A lone cysteine, set in a loop beside a proline, marks one end of the binding site on TusA, a sulfurtransferase from Actinomycetes. From there the site runs along two helices, over a largely nonpolar surface bordered by arginines.

Target sequence: MSGGPEVDARGLRCPLPVVRLAAVARELPAGTEVSVLATDPAARHDVPAWARMRGHASTGEELVEPTDGERWWRLTVLLGGRPGPGTTNAAGSPG

Starting minibinder, 63 residues: PSFLELFERNGGGEEESFIKVLEKYVDKGKISKDDLEEYKKEAPKFDAEDFKSFAEIMDRHLN

The predicted pose of the binder on its target:
């Protein structure tokens, strides 16, 4: 099953879907796929733009059209931007 | 002036600068007061890079 977190931002307007996605993403490691659910079509542009600015990758867009209800989008990003393990590893000198 | 221009004029890169510009857009009727309150709930979590990204997103939609 898809195990990545989903962030529900349906009913919210720009920039709130990205804001909620960003808040959740701050607590997750690189390599995690996170989805945001949005009814505001602006999210289709906002999420990929945000992802690019933050070093993430936009990996999916799915339009959901319920038979009786408003359509919405599931927008998925792959979180990136973590530094490698050797970049700040100064050997500790415990005292 | 665009959202991004206003954000930079208000100091840029900070929560307070971003909120001040959002408040101007609420006054103009372009952003709802409810949306502003939702943003304010999340705002303490973010740093300068986050606010810059949000300002650019707002600029794409409000310009």
């Amino acid at each position: 099953m898809s195990g990545g977190p989903e962030v529900d931002a349906r009913g919210l307007r720009c920039p709130l879907p990205v804001v909620r996605l960003a808040a959740v993403a701050r607590e997750l490691p690189a390599g995690t796929e996170v989805s945001v659910l949005a009814t505001d079509p602006a999210a289709r542009h906002d999420v990929p733009a945000w992802a690019r600015m933050r070093g993430h990758a936009s990996t999916g867009e799915e339009l959901v059209e319920p038979t009786d209800g408003e359509r919405w989008w599931r927008l998925t990003v792959l979180l990136g931007g973590r530094p490698g393990p050797g970049t700040t590893n100064a050997a500790g000198s415990p005292g | 002036p665009s959202f991004l221009e206003l954000f930079e004029r208000n100091g840029g890169g900070e929560e307070e600068s971003f909120i001040k510009v959002l408040e101007k857009y609420v006054d103009k009727g372009k952003i709802s007061k409810d949306d502003l309150e939702e943003y304010k709930k999340e705002a303490p979590k973010f740093d300068a890079e986050d606010f810059k990204s949000f300002a650019e997103i707002m600029d794409r939609h409000l310009n």

All structures here were modeled, so every effect on binding is a prediction, not a measurement.

At the start, the binder's helix 3 lay against target L16, V19 and R20, and the following loop reached target A22, A23 and R26. Helix 4 ran from target R54 and M53 to the cysteine, C14. Each mutant was made from the working design, meaning the best one so far, and compared with it.

The first mutant carried H61→N in helix 4, where the histidine had rested against target C14, A42 and D46 and hydrogen-bonded to that aspartate. Once the swap was made, the predicted interaction remained about as strong, and the working design stayed as it was. Asparagine kept the hydrogen bond and the C14 contact, suggesting that the ring's extra packing mattered little.

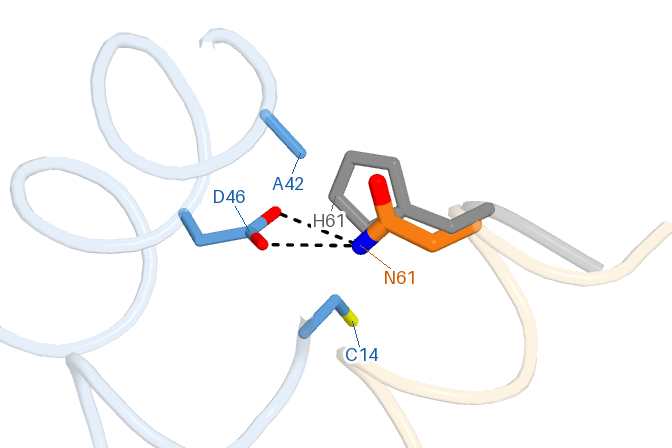
H61→N, with the old side chain in gray, the new one in orange, and target C14, A42 and D46 in blue. These views use one predicted model apiece and draw its polar contacts as dashes; only those that persist from model to model count as bonds in the text.

E49→D shortened a helix 4 glutamate that formed a salt bridge with target R54. The computed verdict for binding was essentially no change. Aspartate only grazed the arginine, but binder D50 also paired with it, which may have made the lost bridge dispensable.

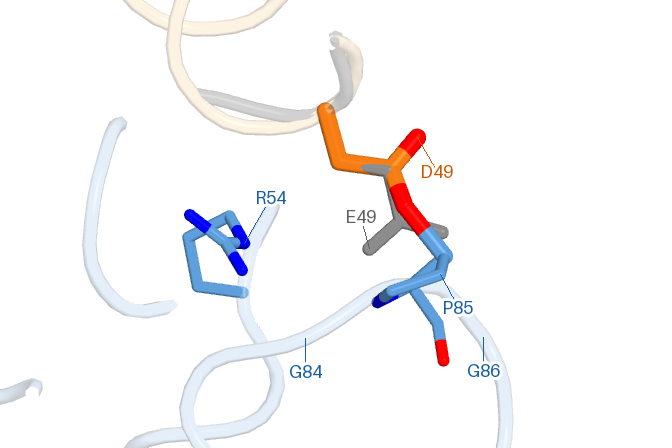
E49→D, shown with target R54, G84, P85 and G86.

E49→M replaced the same partner of target R54 with an uncharged side chain. The likely effect was that binding got neither stronger nor weaker. Methionine lay against the arginine, while binder I57 lost touch with target W50. Position 49 apparently did not need a charge, and neither swap there was kept.

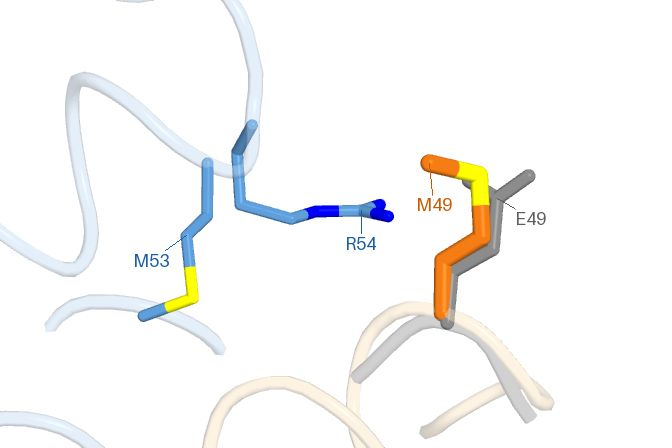
E49→M beside target M53 and R54.

H61→S put a much smaller residue in place of the histidine that met target C14, A42 and D46. With this swap made, the modeled interaction was preserved, and histidine stayed in the working design. Like asparagine, serine touched target C14 and hydrogen-bonded to target D46, so a small polar group seemed sufficient.

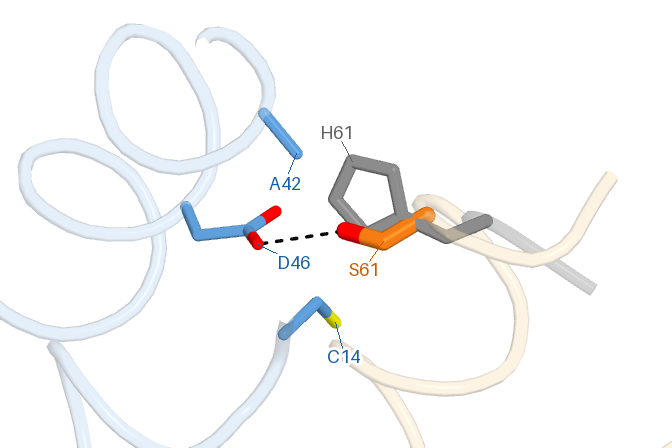
H61→S with target C14, A42 and D46.

K45→R changed a helix 3 lysine whose backbone hydrogen-bonded to target R26. The predicted verdict was no real change, and the swap was set aside. Arginine made the same bond, as might be expected of a contact that used the main chain.

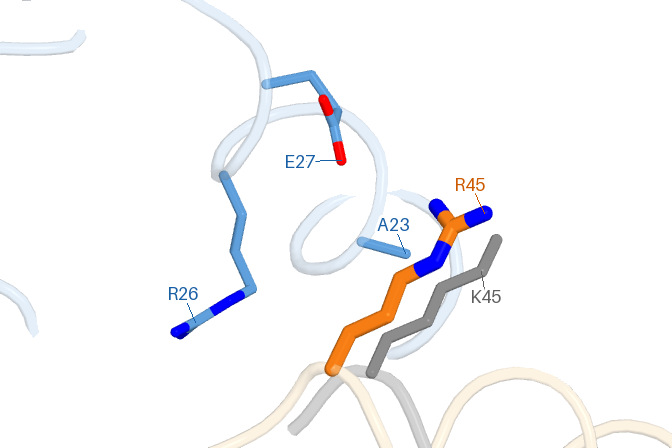
K45→R near target A23, R26 and E27.

M58→R introduced a charge in helix 4, where methionine had nestled against target C14 and P15. The expected effect was weaker binding, so methionine stayed. Arginine still touched P15 and added a hydrogen bond to the backbone of C14, but that probably did not repay the cost of drawing a charged group partly out of water.

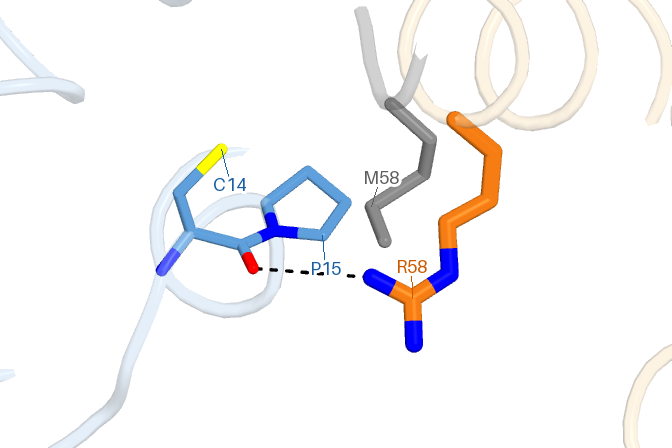
M58→R beside target C14 and P15.

M58→P exchanged that same neighbor of target C14 and P15 for proline. Once it was in place, the predicted interaction was undermined. Proline merely brushed target D46, and other contacts shifted: binder H61 lost its hydrogen bond to that residue, and binder E38 and E42 left target L16 and V19, respectively. New contacts from binder F18 to target V19 and binder F54 to target W50 did not compensate. Proline likely strained the helix as well as removing methionine's packing.

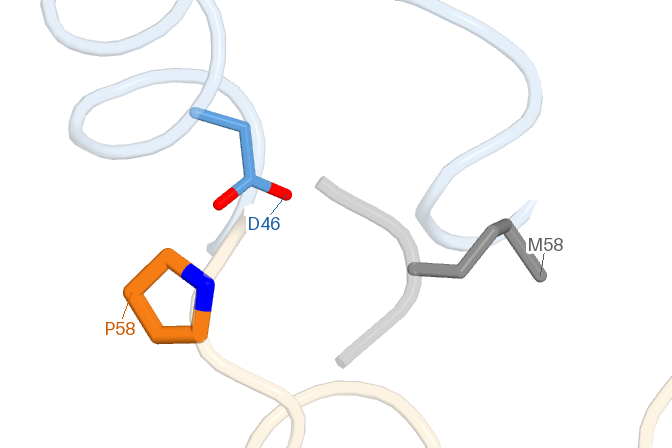
M58→P with target D46, the old binder overlaid on the new pose.

K45→I placed a branched, nonpolar residue where lysine had held target R26 through its backbone. The computed verdict was that binding hardly changed, and lysine was retained. Isoleucine preserved the bond and also leaned on target A23 and R26, but extra packing at this edge seemed to be worth little.

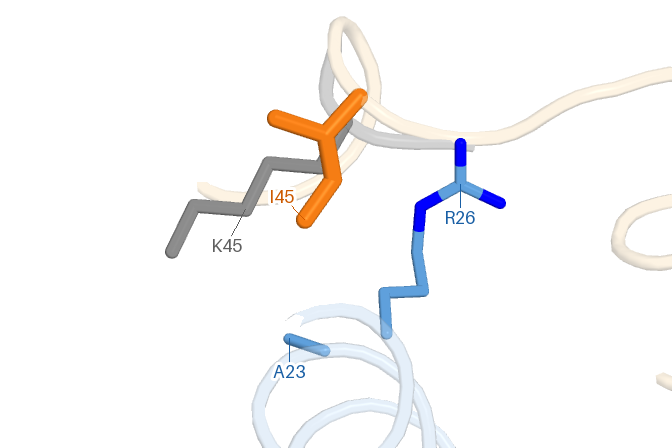
K45→I alongside target A23 and R26.

E38→N removed a helix 3 glutamate that touched target L16 and formed a salt bridge with target R20. Binding was predicted to get neither stronger nor weaker, leaving the starting sequence as the working design. Asparagine stayed against L16, and binder E42 took over the pairing with R20, which plausibly covered the loss.

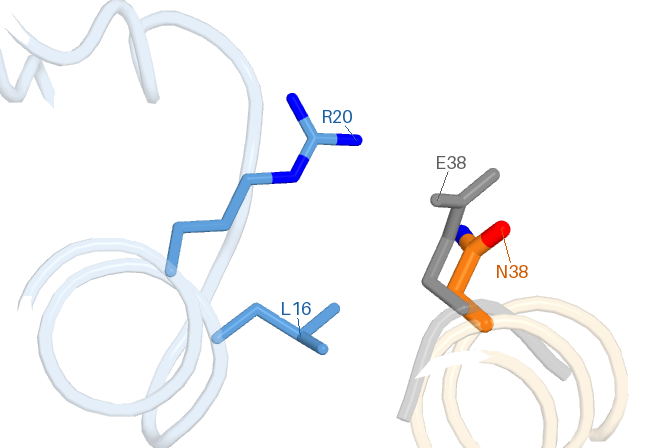
E38→N with target L16 and R20.

L62→F enlarged a leucine near the end of helix 4 that had no consistent contact with the target. Once this swap was made, the predicted interaction was strengthened, and the mutant became the working design. Phenylalanine had no lasting target contact either, and binder H61 lost both its packing and its hydrogen bond with target D46. The contacts did not explain the gain.

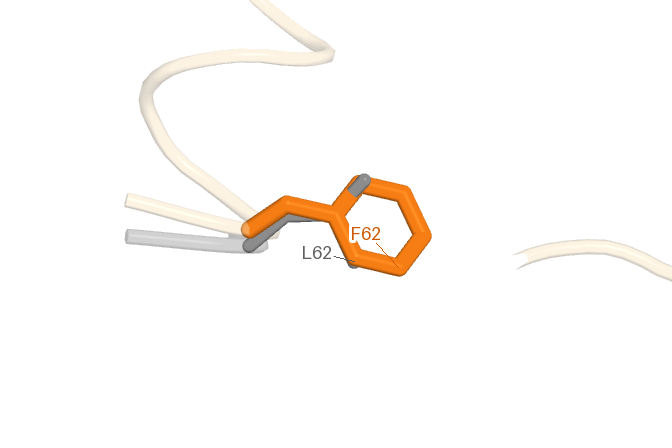
L62→F, with no target residue near enough to be drawn.

Y39→R, made with F62 now in place, replaced a helix 3 tyrosine that sat against target V19. The modeled verdict was impaired binding, and the swap was dropped. Arginine reached target L16 and V19, and binder P44 met target A23. However, binder D35 and E38 came away from L16, and binder E42 from V19. The aromatic ring may have seated the helix on this nonpolar patch better than a flexible, charged chain could.

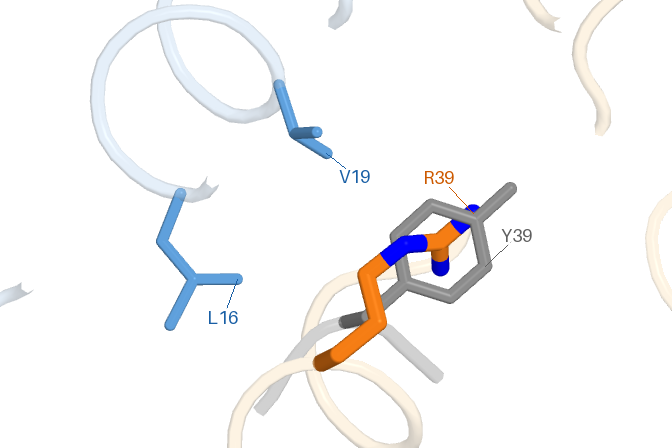
Y39→R beside target L16 and V19.

F46→E put an acid in the binder's loop, where phenylalanine had covered target V19, A22 and A23. The likely effect was that binding got weaker. Glutamate found no stable partner on the target, and binder D50 lost its salt bridge with target R26. Binder E42 also parted from target V19, and binder I57 from target W50. The ring, which stayed in the working design, probably served as a hydrophobic anchor for the helices on either side.

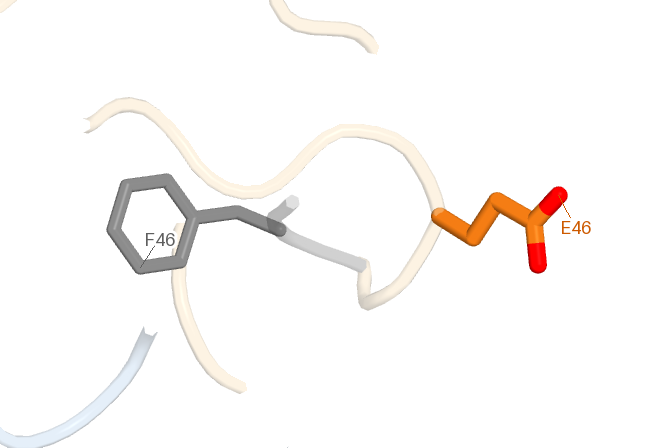
F46→E, with the old binder superimposed on the new pose.

F54→L trimmed a helix 4 phenylalanine that pressed on target V18, V19 and A22. With leucine in place, the computed interaction grew stronger, and the swap joined L62→F in the working design. Leucine itself touched only V19, but binder I57 now reached target P15, binder H61 hydrogen-bonded to the backbone of target C14, and the backbone of binder E49 bonded to target R54. A smaller hydrophobic residue may have let the whole helix settle more snugly.

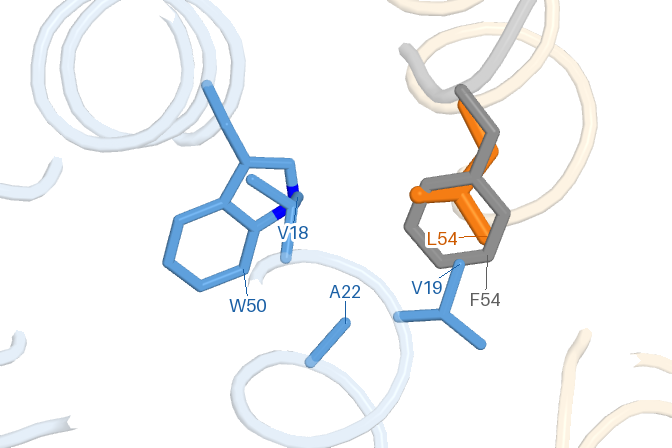
F54→L among target V18, V19, A22 and W50.

K41→R altered a helix 3 lysine that made no persistent contact with the target. The predicted verdict was impairment, so lysine remained. The new arginine came close to target R20, and repulsion between the positive charges was a plausible cause.

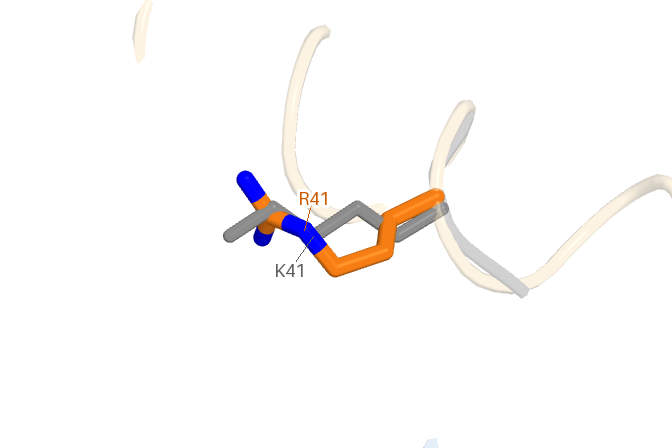
K41→R, with no target residue within drawing distance.

E49→D was tried again on the updated working design, where the glutamate held target R54 by both a salt bridge and a backbone hydrogen bond. The expected effect was neither stronger nor weaker binding, and the swap was not adopted. Aspartate kept only the backbone bond, again suggesting that this salt bridge was optional.

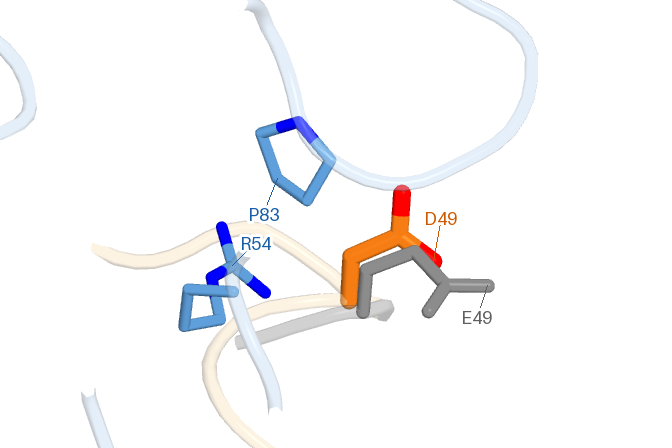
E49→D with target R54 and P83.

R60→Y replaced a helix 4 arginine that lay against target A49, close to the like charge of target R52. Once the swap was made, the modeled interaction was weakened. Tyrosine packed against target H45 and hydrogen-bonded to it. Binder H61 gained packing on target D46 but lost its hold on target C14, backbone bond included, and binder I57 left target A49. The new pairing may have drawn the helix away from the cysteine loop, outweighing any relief from repulsion.

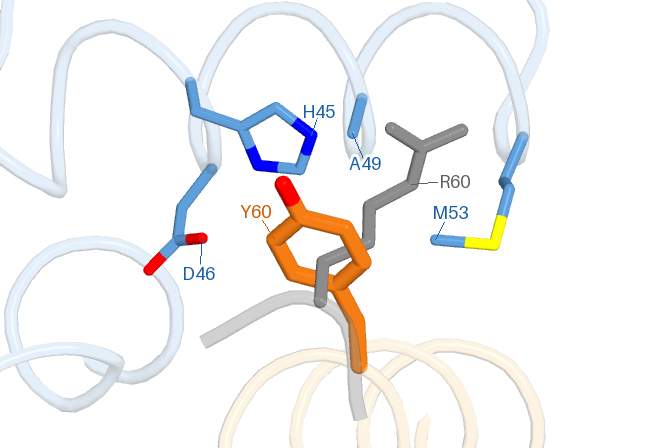
R60→Y with target H45, D46, A49 and M53.

The best design overall was F54→L/L62→F, predicted to bind far better than the start and with a confidently modeled interface. In that complex binder F62 rested on target P15, a contact it had not shown when first introduced.

Final sequence: PSFLELFERNGGGEEESFIKVLEKYVDKGKISKDDLEEYKKEAPKFDAEDFKSLAEIMDRHFN

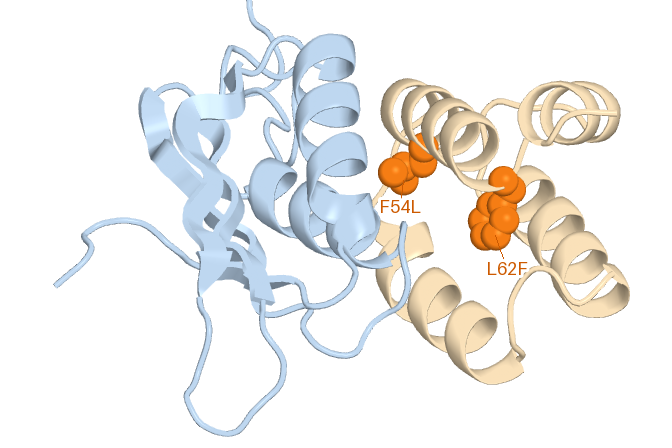
The whole final complex, with the target in pale blue, the binder in pale orange and the side chains of F54→L/L62→F as orange spheres.

Taken together, the predictions favored a binder that covered the target's nonpolar stretch from P15 to A23 with well-fitted hydrophobic side chains. On the binder, that meant aromatic Y39 and F46 around target V19, leucine in preference to phenylalanine at 54, and methionine at 58 and phenylalanine at 62 beside target P15. Binder I57 spanned target P15, W50 and M53, while binder D47 and D50 paired with the bordering arginines, though none of these was tested by a swap.

The models allowed more freedom at binder positions 38, 45 and 49, and position 61 accepted smaller polar residues that still reached target C14 and D46. They disfavored charged replacements at binder 39, 46 and 58, proline at 58 within the helix, arginine at 41 near target R20, and tyrosine in place of binder R60. Above all, they appeared to favor side chains that kept both binder helices seated, even over ones that made more contacts of their own.